The target is a thiamine phosphate synthase/TenI domain-containing protein from Bacteroidota.

Target sequence: MRKDFLIVVITSPGFWDGEADCLEELLYAGVEKLHIRKQGDAKETLLKRLAPDWSSRLVLHGGKEVMEMAMRYGVPQVHGHWRAPWEMTNTLTAGSAQPIGLSASVHSWDEVGQITPGRLEYVFLSPLFDSISKPGYMAGAGLLKRPKGVTPCKLIGLGGIGQHTIGQVIDHGWDGAAVLGYIWEKPELAVERFKTLKAIVEGHGG

Starting minibinder sequence: MKREPLSLDEQQELLDRLEDAIFEAYASGNFSKKAILDRFKDEMSEEEFEEFKEEFEYYEEYAEALQ

Computed backbone of the complex, before any changes:
């Protein structure tokens, strides 16, 4: 039983009425890492609502002032570009009692190989699967089969993941899966779909 | 000419490619907003592209702040 397999939820683009309530329902349902990828006022609006009870499960996607915002709201992790000069960013948090963890997105096994071990909590590696709505759009990545050997950090698959594909991610030994379209294409079903994924993970290999 | 709207997964992947292109441009010292955006305009509708351009400014500010 893979109890350590991580299901990551990434927020949708934009901002809509009821989104904060939906995200809180997802957190109550057991989402352990909620990646907030928002611009402008939407990011802080969600943080004011969610951080008081849920900050330990939040990850802020990059942008100007991301480290300062994470410190302000007690968010323990930021997600940025893997080429970003994290040494300078970490210098801004030097001496902090609560160091901020880092994650990033990569798109090839060559990029994974360039990551300094111990620097990142995990990476998203995408795209793993073809687009559900436009077959062939994301095809040709060929990333699902992991190379042999040790990776520099945990690997979270991204791209085309939902109820029919998450089992393959587990079978290929990934540390987790990030979901976006499966959750948000029908937001009224978001919690039901997350619970479906959770049940698949809990029953897989079992 | 009409085309299918981008799925949320496709939007995410295109935004990741945009961030990559901006960081590569800053690393190389050859930054051109037009050149970067021209790579993407044929992958979406005109309406989607206008929204996509707003994302460019977001990542541009982020990359600049890290210089």
């Amino acid at each position: 039983m893979r109890k350590d397999f991580l299901i990551v939820v990434i927020t949708s683009p934009g901002f809509w009425d009821g989104e904060a309530d939906c995200l809180e329902e997802l957190l109550y349902a057991g989402v352990e890492k909620l990646h907030i990828r928002k611009q402008g006022d939407a990011k802080e609006t969600l943080l004011k609502r969610l951080a008081p009870d849920w900050s330990s499960r939040l990850v802020l996607h990059g942008g100007k002032e991301v480290m300062e915002m994470a410190m302000r709201y007690g968010v323990p992790q930021v997600h940025g570009h893997w080429r970003a000069p994290w040494e300078m960013t970490n210098t801004l948090t030097a001496g902090s009692a609560q160091p901020i963890g880092l994650s990033a997105s990569v798109h090839s096994w060559d990029e994974v190989g360039q990551i300094t071990p111990g620097r990142l909590e995990y990476v998203f590696l995408s795209p793993l699967f073809d687009s559900i709505s436009k077959p062939g759009y994301m095809a040709g990545a060929g990333l699902l089969k992991r190379p042999k050997g040790v990776t520099p950090c945990k690997l979270i698959g991204l791209g085309g993941i939902g109820q029919h594909t998450i089992g393959q991610v587990i079978d290929h030994g990934w540390d987790g899966a990030a979901v976006l379209g499966y959750i948000w294409e029908k937001p009224e079903l978001a919690v039901e779909r997350f619970k479906t994924l959770k049940a698949i993970v809990e029953g897989h290999g079992g | 000419m009409k085309r299918e709207p981008l799925s949320l997964d496709e939007q995410q992947e295109l935004l990741d490619r945009l961030e990559d292109a901006i960081f590569e441009a800053y690393a190389s010292g050859n930054f051109s907003k037009k050149a970067i955006l021209d790579r993407f305009k044929d992958e979406m509708s005109e309406e989607e592209f206008e929204e996509f351009k707003e994302e460019f400014e977001y990542y541009e500010e982020y990359a600049e702040a890290l210089q």

All structures and binding effects described here are computed predictions, and none has been measured.

## Candidate 1: E4D

What does shortening an acidic side chain in the binder's N-terminal loop do?

E4D leaves predicted binding about the same. The binder's Glu4 makes a backbone hydrogen bond to target Lys134. Asp4 only grazes that lysine, and neighboring Pro5 loses its own backbone bond to it, so these links appear dispensable. The starting sequence remains the working design.

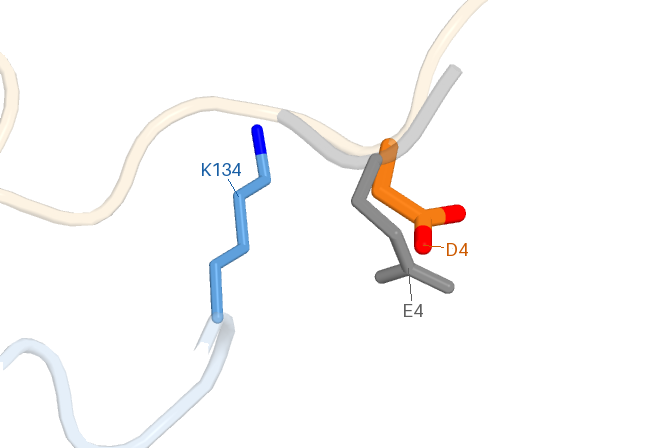
Close-up of E4D near target Lys134, with the old side chain in gray, the new one in orange and target residues in blue. The close-ups each come from a single predicted structure, whose polar contacts are dashed; the description keeps to bonds found in a majority of the models.

## Candidate 2: Q12Y

How does an aromatic ring fare in place of a glutamine in the binder's first helix?

Q12Y is predicted to boost binding. Gln12 hydrogen-bonds to target Arg37 and rests against Leu180. Tyr12 gives up the bond but touches both residues and also reaches target Ile10, His61 and Leu158. The ring probably fills a partly hydrophobic pocket that glutamine leaves open.

Nearby, the binder's Asp16 trades a salt bridge with Arg37 for hydrogen bonds to target Ser105 and His107, and its Asp9 bonds to the backbone of target Gly160. Q12Y enters the working design.

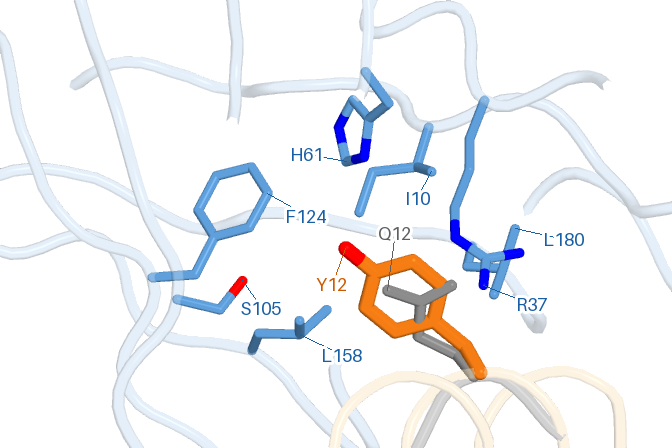
Q12Y among target Ile10, Arg37, His61, Leu158 and Leu180.

## Candidate 3: E10R/D16G/E55M

What happens when acidic residues in the first and third helices are replaced together?

With E10R/D16G/E55M, the modelled interaction gets weaker. Arg10 holds no stable contact, whereas Glu10 bonds to target Ser131 and lies against Lys134 and Tyr137. Gly16 drops the bonds to target Ser105 and His107, and Met55 touches target Gln39 without the glutamate's hydrogen bond. The binder also shifts on the target. Lost polar contacts or glycine's poor helix propensity could contribute, but the mutations cannot be judged separately. They are set aside.

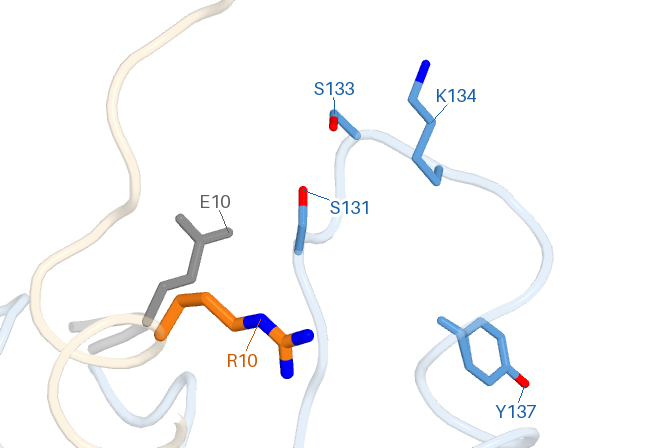
E10R with target Ser131, Ser133, Lys134 and Tyr137.

## Candidate 4: K2R

Does the choice of basic residue near the binder's N-terminus matter?

K2R scores level with the working design and is not kept. Neither lysine nor arginine engages the target steadily from this loop position, which probably explains the tie.

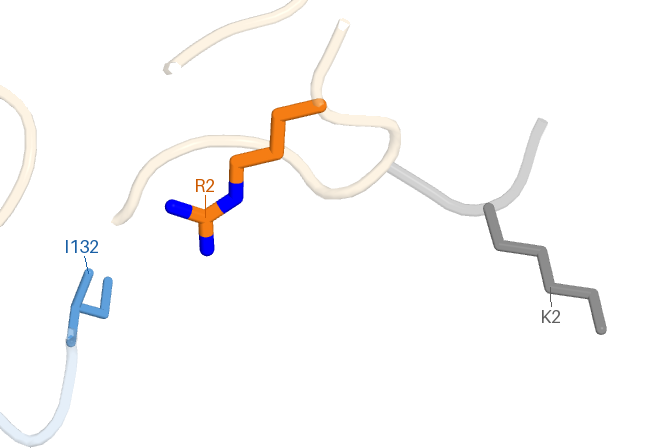
K2R near target Ile132, with the old binder laid onto the new pose.

## Candidate 5: L8F

What comes of exchanging leucine for phenylalanine early in the first helix?

L8F is expected to make little difference. The binder's Leu8 sits against target Pro13, Leu180, Gly181 and Trp184. Phe8 covers much the same patch, touching Glu185 instead of Gly181. This largely nonpolar surface seems to accept either hydrophobic side chain. The working design keeps leucine.

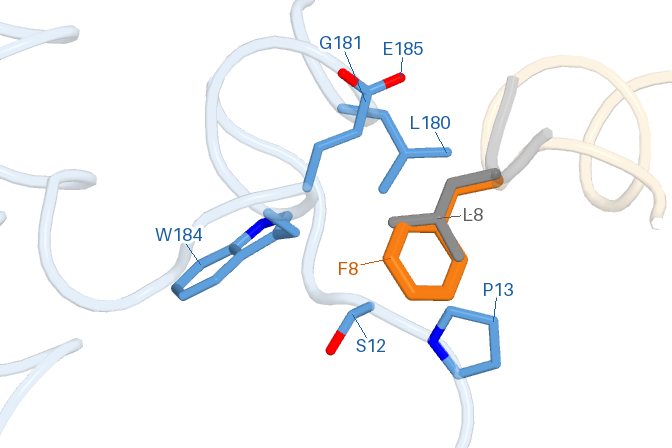
L8F against target Pro13, Leu180, Gly181, Trp184 and Glu185.

## Candidate 6: E4Q

What is the effect of removing the charge at binder position 4?

The modelled interaction is essentially unchanged by E4Q. In the working design, Glu4 only brushes target Ser133 and Lys134, and Gln4 brushes Ser133 alone. As with E4D, the position seems too peripheral to matter much, and Glu4 stays.

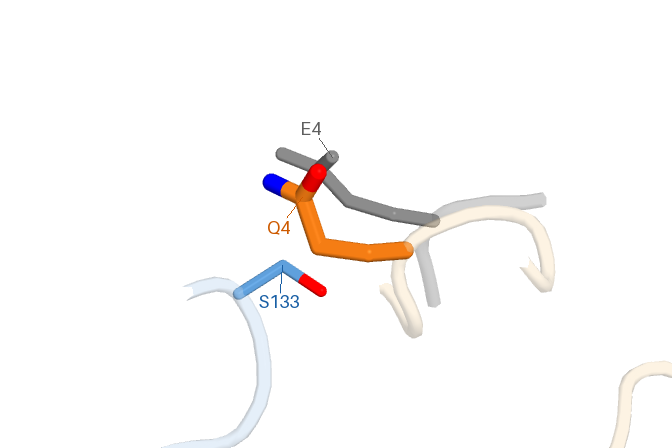
E4Q beside target Ser133.

## Candidate 7: D16N

How does the first helix respond when Asp16 becomes an amide?

D16N neither raises nor lowers predicted binding appreciably. The binder's Asn16 still leans on target His107 but loses the hydrogen bonds to it and to Ser105. Meanwhile, the binder's Glu10 regains a salt bridge with target Lys134. Either the lost bonds are worth little or such adjustments offset them. Asp16 is retained.

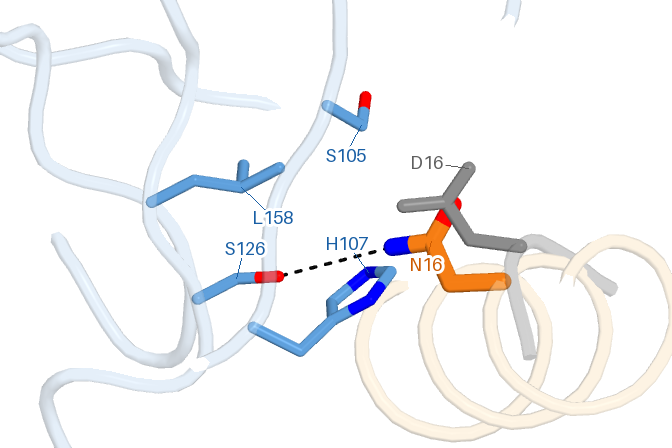
D16N with target Ser105, His107, Ser126 and Leu158.

## Candidate 8: L6A

What follows from trimming the leucine in the binder's N-terminal loop?

L6A scores below the working design and is dropped. Leu6 makes only glancing contact with target Lys134 and Tyr137, and Ala6 still skims Lys134, so the contacts do not explain the loss well. Leucine may help position the loop leading into the first helix.

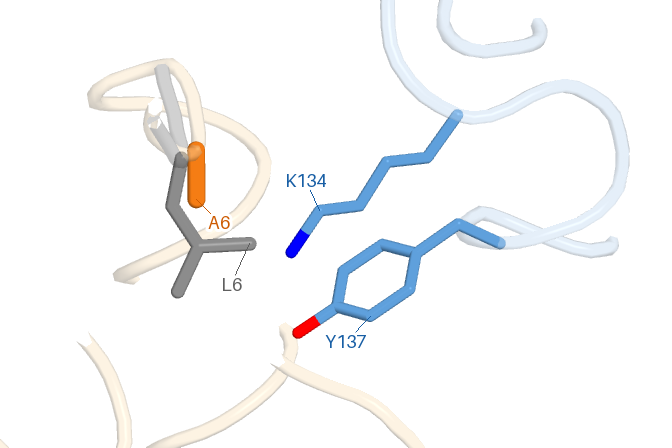
L6A near target Lys134 and Tyr137.

## Candidate 9: Y58D

Suppose a tyrosine in the binder's third helix becomes a small acid. What changes?

Predicted binding holds roughly steady with Y58D. Tyr58 lies across target Gln39, Gly62 and Gly63 and hydrogen-bonds to target Lys43. Asp58 replaces all this with a hydrogen bond to Gln39. The ring thus appears less important than its broad footprint suggests, though the working design keeps it.

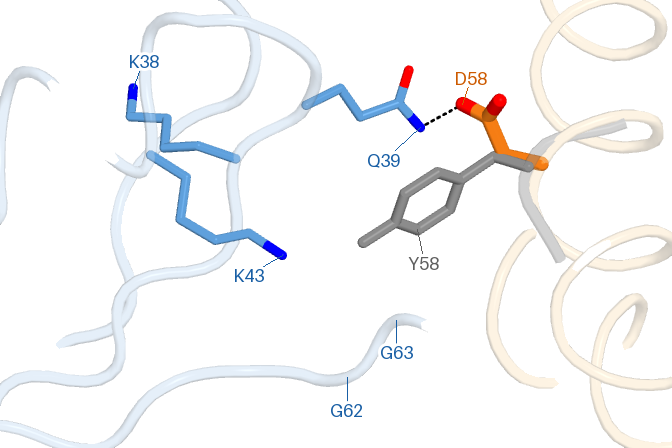
Y58D with target Gln39, Lys43, Gly62 and Gly63.

## Candidate 10: L14Y/D20Q/E43W

How do new aromatics in the first helix and a loop combine with a neutral residue at position 20?

L14Y/D20Q/E43W is expected to hurt binding. The binder's Leu14 grazes target Tyr137, while Tyr14 grazes Lys134. Gln20 relieves the like-charge pairing of Asp20 with target Glu111 and bonds to it, keeping the link to His107 but losing the one to His81. Trp43 settles on target Lys134, giving up Glu43's bond to Tyr137.

The binder's Glu10 also loses its hold on Ser131 and Lys134. The added bulk may disturb that target loop, but no mutation is isolated, and none is kept.

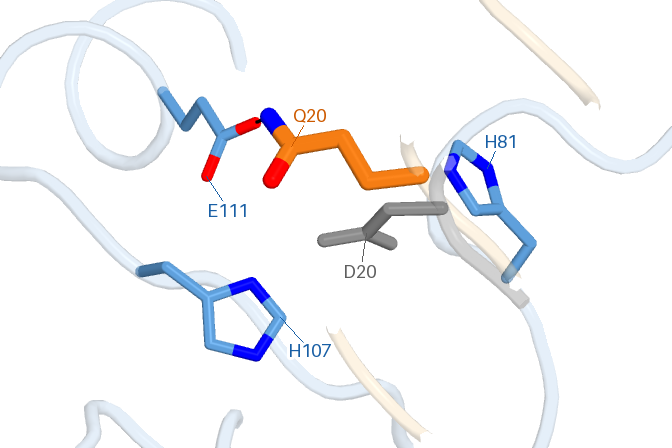
D20Q with target His81, His107 and Glu111.

## Candidate 11: L6Q/E13R/Y58K

What results from a polar residue in the N-terminal loop and positive charges in the first and third helices?

L6Q/E13R/Y58K is predicted to diminish binding sharply. The binder's Gln6 has no lasting contact. Arg13 touches target Pro127 but loses Glu13's hydrogen bond to Ser126, and Lys58 keeps only Gln39 from the tyrosine's footprint. Losing Leu6 already hurts in L6A, and the new charges may suit a site containing target Arg37 and Lys43 poorly. Each mutation's share is unknown, and all are discarded.

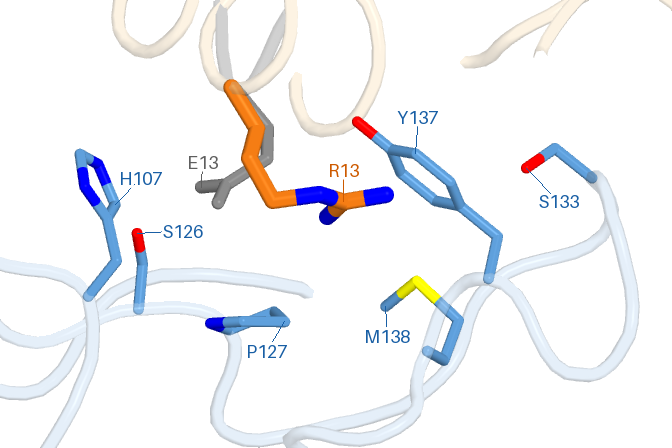
E13R with target His107, Ser126, Pro127 and Met138.

## Candidate 12: E13D

What does a shorter acid do at position 13 of the first helix?

E13D scores about even with the working design. The binder's Asp13 leaves target Ser126 and Pro127 and touches Met138 instead. Its Asp9 and Asp16 also lose their bonds to target Gly160 and Ser105, respectively. The Ser126 hydrogen bond therefore seems optional, at least while the charge is preserved. Glu13 remains.

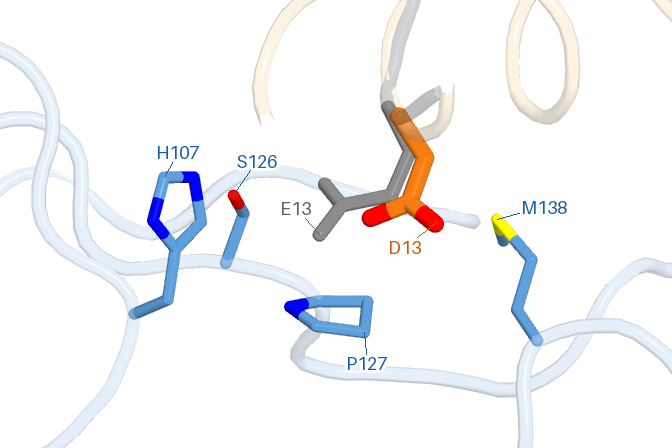
E13D with target Ser126, Pro127 and Met138.

## Candidate 13: E13K

And what does lysine do at the same position?

The modelled interaction gets far weaker with E13K, which is not adopted. The binder has no reliable placement on the target, so Lys13 cannot be assigned contacts. Since aspartate is tolerated without the Ser126 bond, charge reversal is a likelier cause than losing that bond. The result with E13R fits this reading, although it comes with other mutations.

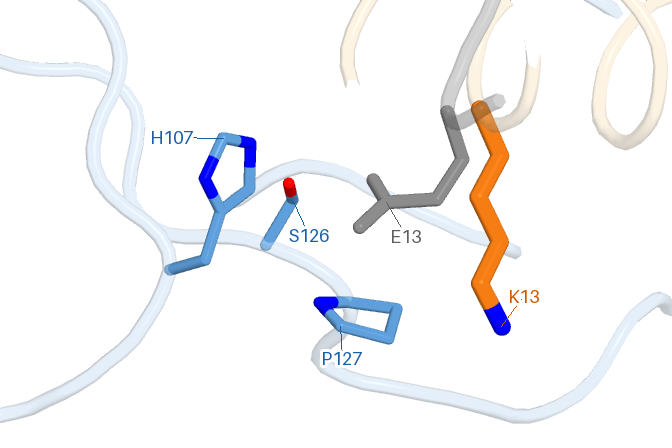
E13K with target His107, Ser126 and Pro127.

## Candidate 14: E43L

How does leucine compare with glutamate at binder loop position 43?

E43L is expected to help binding. Glu43 hydrogen-bonds to target Tyr137, whereas Leu43 packs against it. Farther away, the binder's Tyr62 gains a bond to the backbone of target His81. A medium-sized nonpolar side chain may suit the Tyr137 ring better than a charged one. Hydrophobicity alone may not suffice, since the tryptophan tried earlier goes to Lys134 instead. E43L joins Q12Y in the working design.

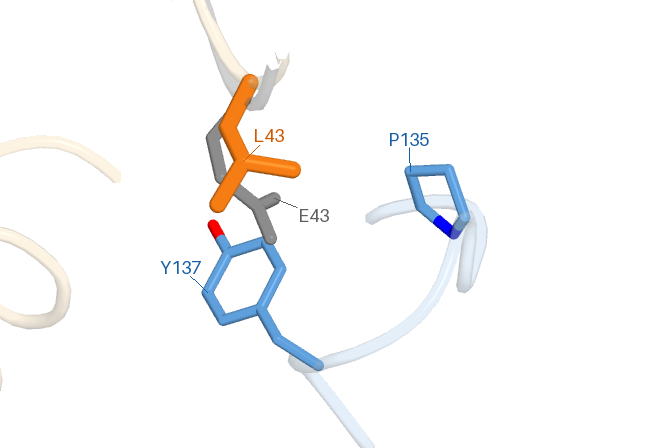
E43L beside target Pro135 and Tyr137.

## Candidate 15: K2R

How does arginine at binder position 2 behave now that Leu43 is present?

K2R again has no clear effect on predicted binding. Like Lys2, Arg2 finds no steady partner. The neighboring Arg3 comes to touch target Lys134, without evident benefit. The working design is unchanged.

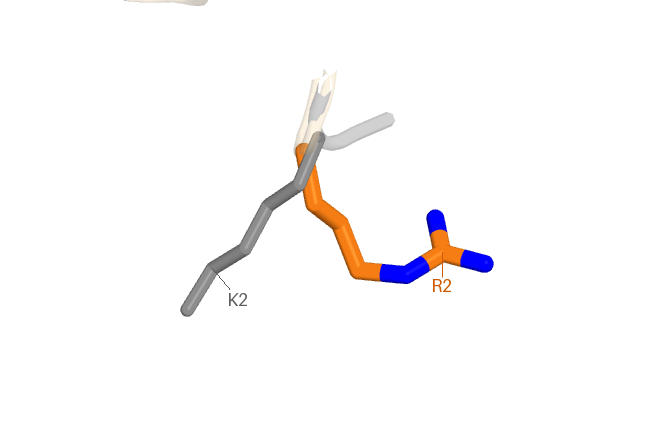
K2R, with no target residue close enough to be drawn.

## Candidate 16: E10Q/E24W/E55I

What happens when glutamates in the first and third helices give way to uncharged residues?

E10Q/E24W/E55I scores far below the working design and is set aside. The binder's Glu10 touches target Ile132 in the current model, and Gln10 adds hydrogen bonds to Asp130 and Ser131. Trp24 reaches target His81 and Arg83, where Glu24 has no steady contact. Ile55 loses the bond to target Gln39.

Elsewhere, the binder's Glu19, Asp20 and Tyr58 lose contacts with target His81, His107 and Gly62, respectively. The new contacts may come at the expense of the overall fit, or the lost negative charge may matter. No single cause can be picked out.

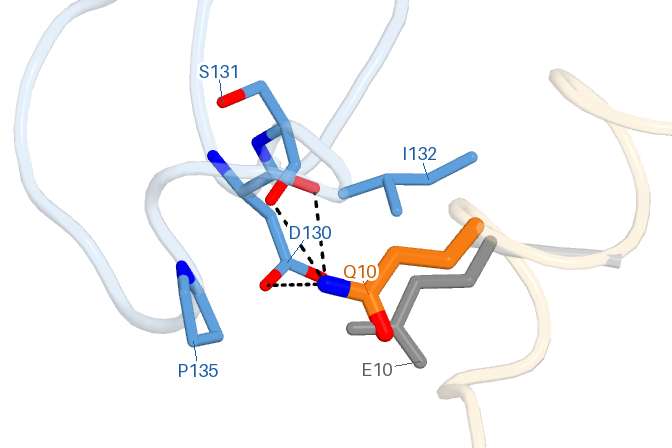
E10Q with target Asp130, Ser131, Ile132 and Pro135.

## Candidate 17: K2R/L8F/L66A

What do K2R and L8F do alongside a smaller side chain near the end of the third helix?

With K2R/L8F/L66A, the modelled interaction gets stronger. Arg2 still has no steady partner, Phe8 covers the same target Pro13, Leu180, Gly181 and Trp184 as leucine, and Ala66 keeps Leu66's contacts with target Ala84 and Pro85. Elsewhere, the binder's Leu6 and Glu10 settle against target Tyr137 and its Phe23 against Ala84, while Leu14 leaves Tyr137 and both Tyr58 and Tyr62 lose links to target Gly62.

The contacts offer no clear explanation. K2R and L8F are each neutral alone, but L66A is never tested separately, so the gain belongs to the combination. All three enter the working design.

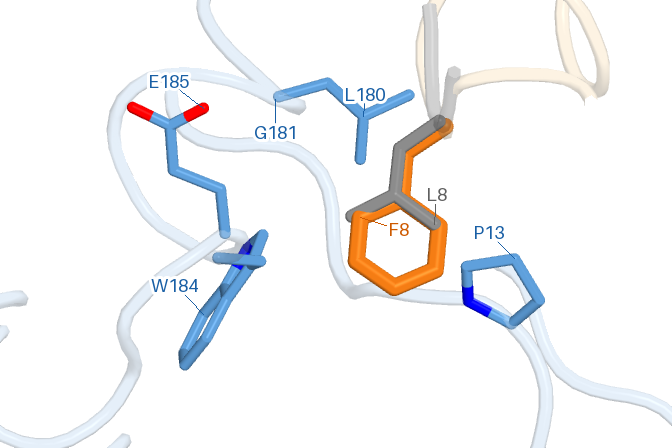
L8F with target Pro13, Leu180, Gly181, Trp184 and Glu185.

## Candidate 18: Q11F/E24D/A65D

How do an aromatic and a shorter acid in the first helix fare with a new acid in the third?

Q11F/E24D/A65D is expected to hurt binding badly. The binder's Phe11, like Gln11, only skims target Pro13. Asp24 swaps an unfavorable approach to target Glu111 for a salt bridge with Arg83. Asp65 loosens the contact that alanine makes with target Lys64. The binder's Pro5, Leu6 and Glu10 also lose links to target Lys134, Tyr137 and Ser131, respectively. These losses may outweigh the new salt bridge, but the mutations are not separated, and none is kept.

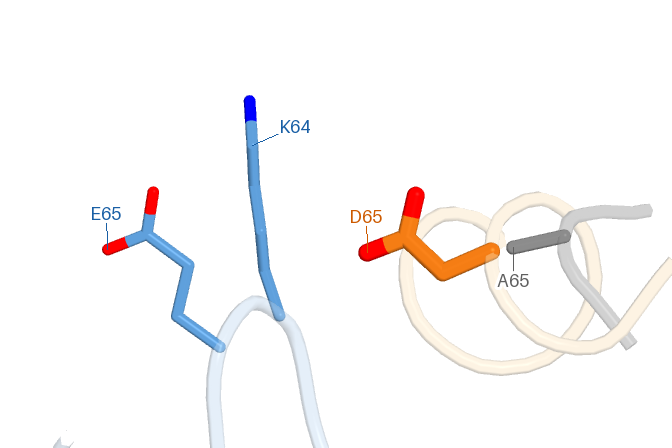
A65D near target Lys64 and Glu65.

## What the predictions favor

The best design is candidate 17, K2R/L8F/Q12Y/E43L/L66A relative to the start. It scores far above the starting minibinder and has a confidently predicted interface.

Final sequence: MRREPLSFDEQYELLDRLEDAIFEAYASGNFSKKAILDRFKDLMSEEEFEEFKEEFEYYEEYAEAAQ

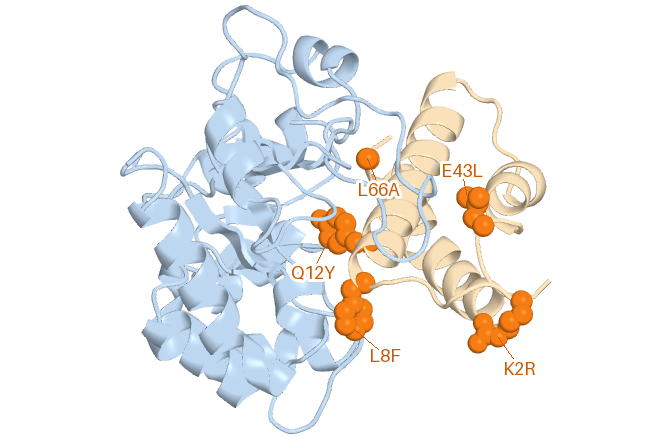
The final complex, with the target in pale blue, the binder in pale orange and side chains that differ from the start as orange spheres.

The predictions favor a first helix anchored by nonpolar packing: tyrosine at binder position 12 among target Ile10, Arg37, His61, Leu158 and Leu180, and leucine or phenylalanine at 8 against Pro13 and Trp184. Near target Tyr137, they favor leucine at binder positions 6 and 43.

An acid, either glutamate or aspartate, suits binder position 13. The binder's Asp9, Glu10, Asp16 and Asp20 supply further hydrogen bonds, although asparagine serves about as well at 16 and the others are not tested singly. In the third helix, Glu55 bonds to target Gln39, Tyr59 to Arg37 and Tyr62 to the His81 backbone, while alanines at 65 and 66 meet Lys64, Ala84 and Pro85. Binder positions 2, 4 and 58 tolerate the single substitutions tried.

The models argue most clearly against a positive charge at position 13 and against trimming Leu6. Replacing several acids at once also scores poorly, and an extra hydrogen bond or salt bridge does not ensure stronger predicted binding when contacts elsewhere are lost.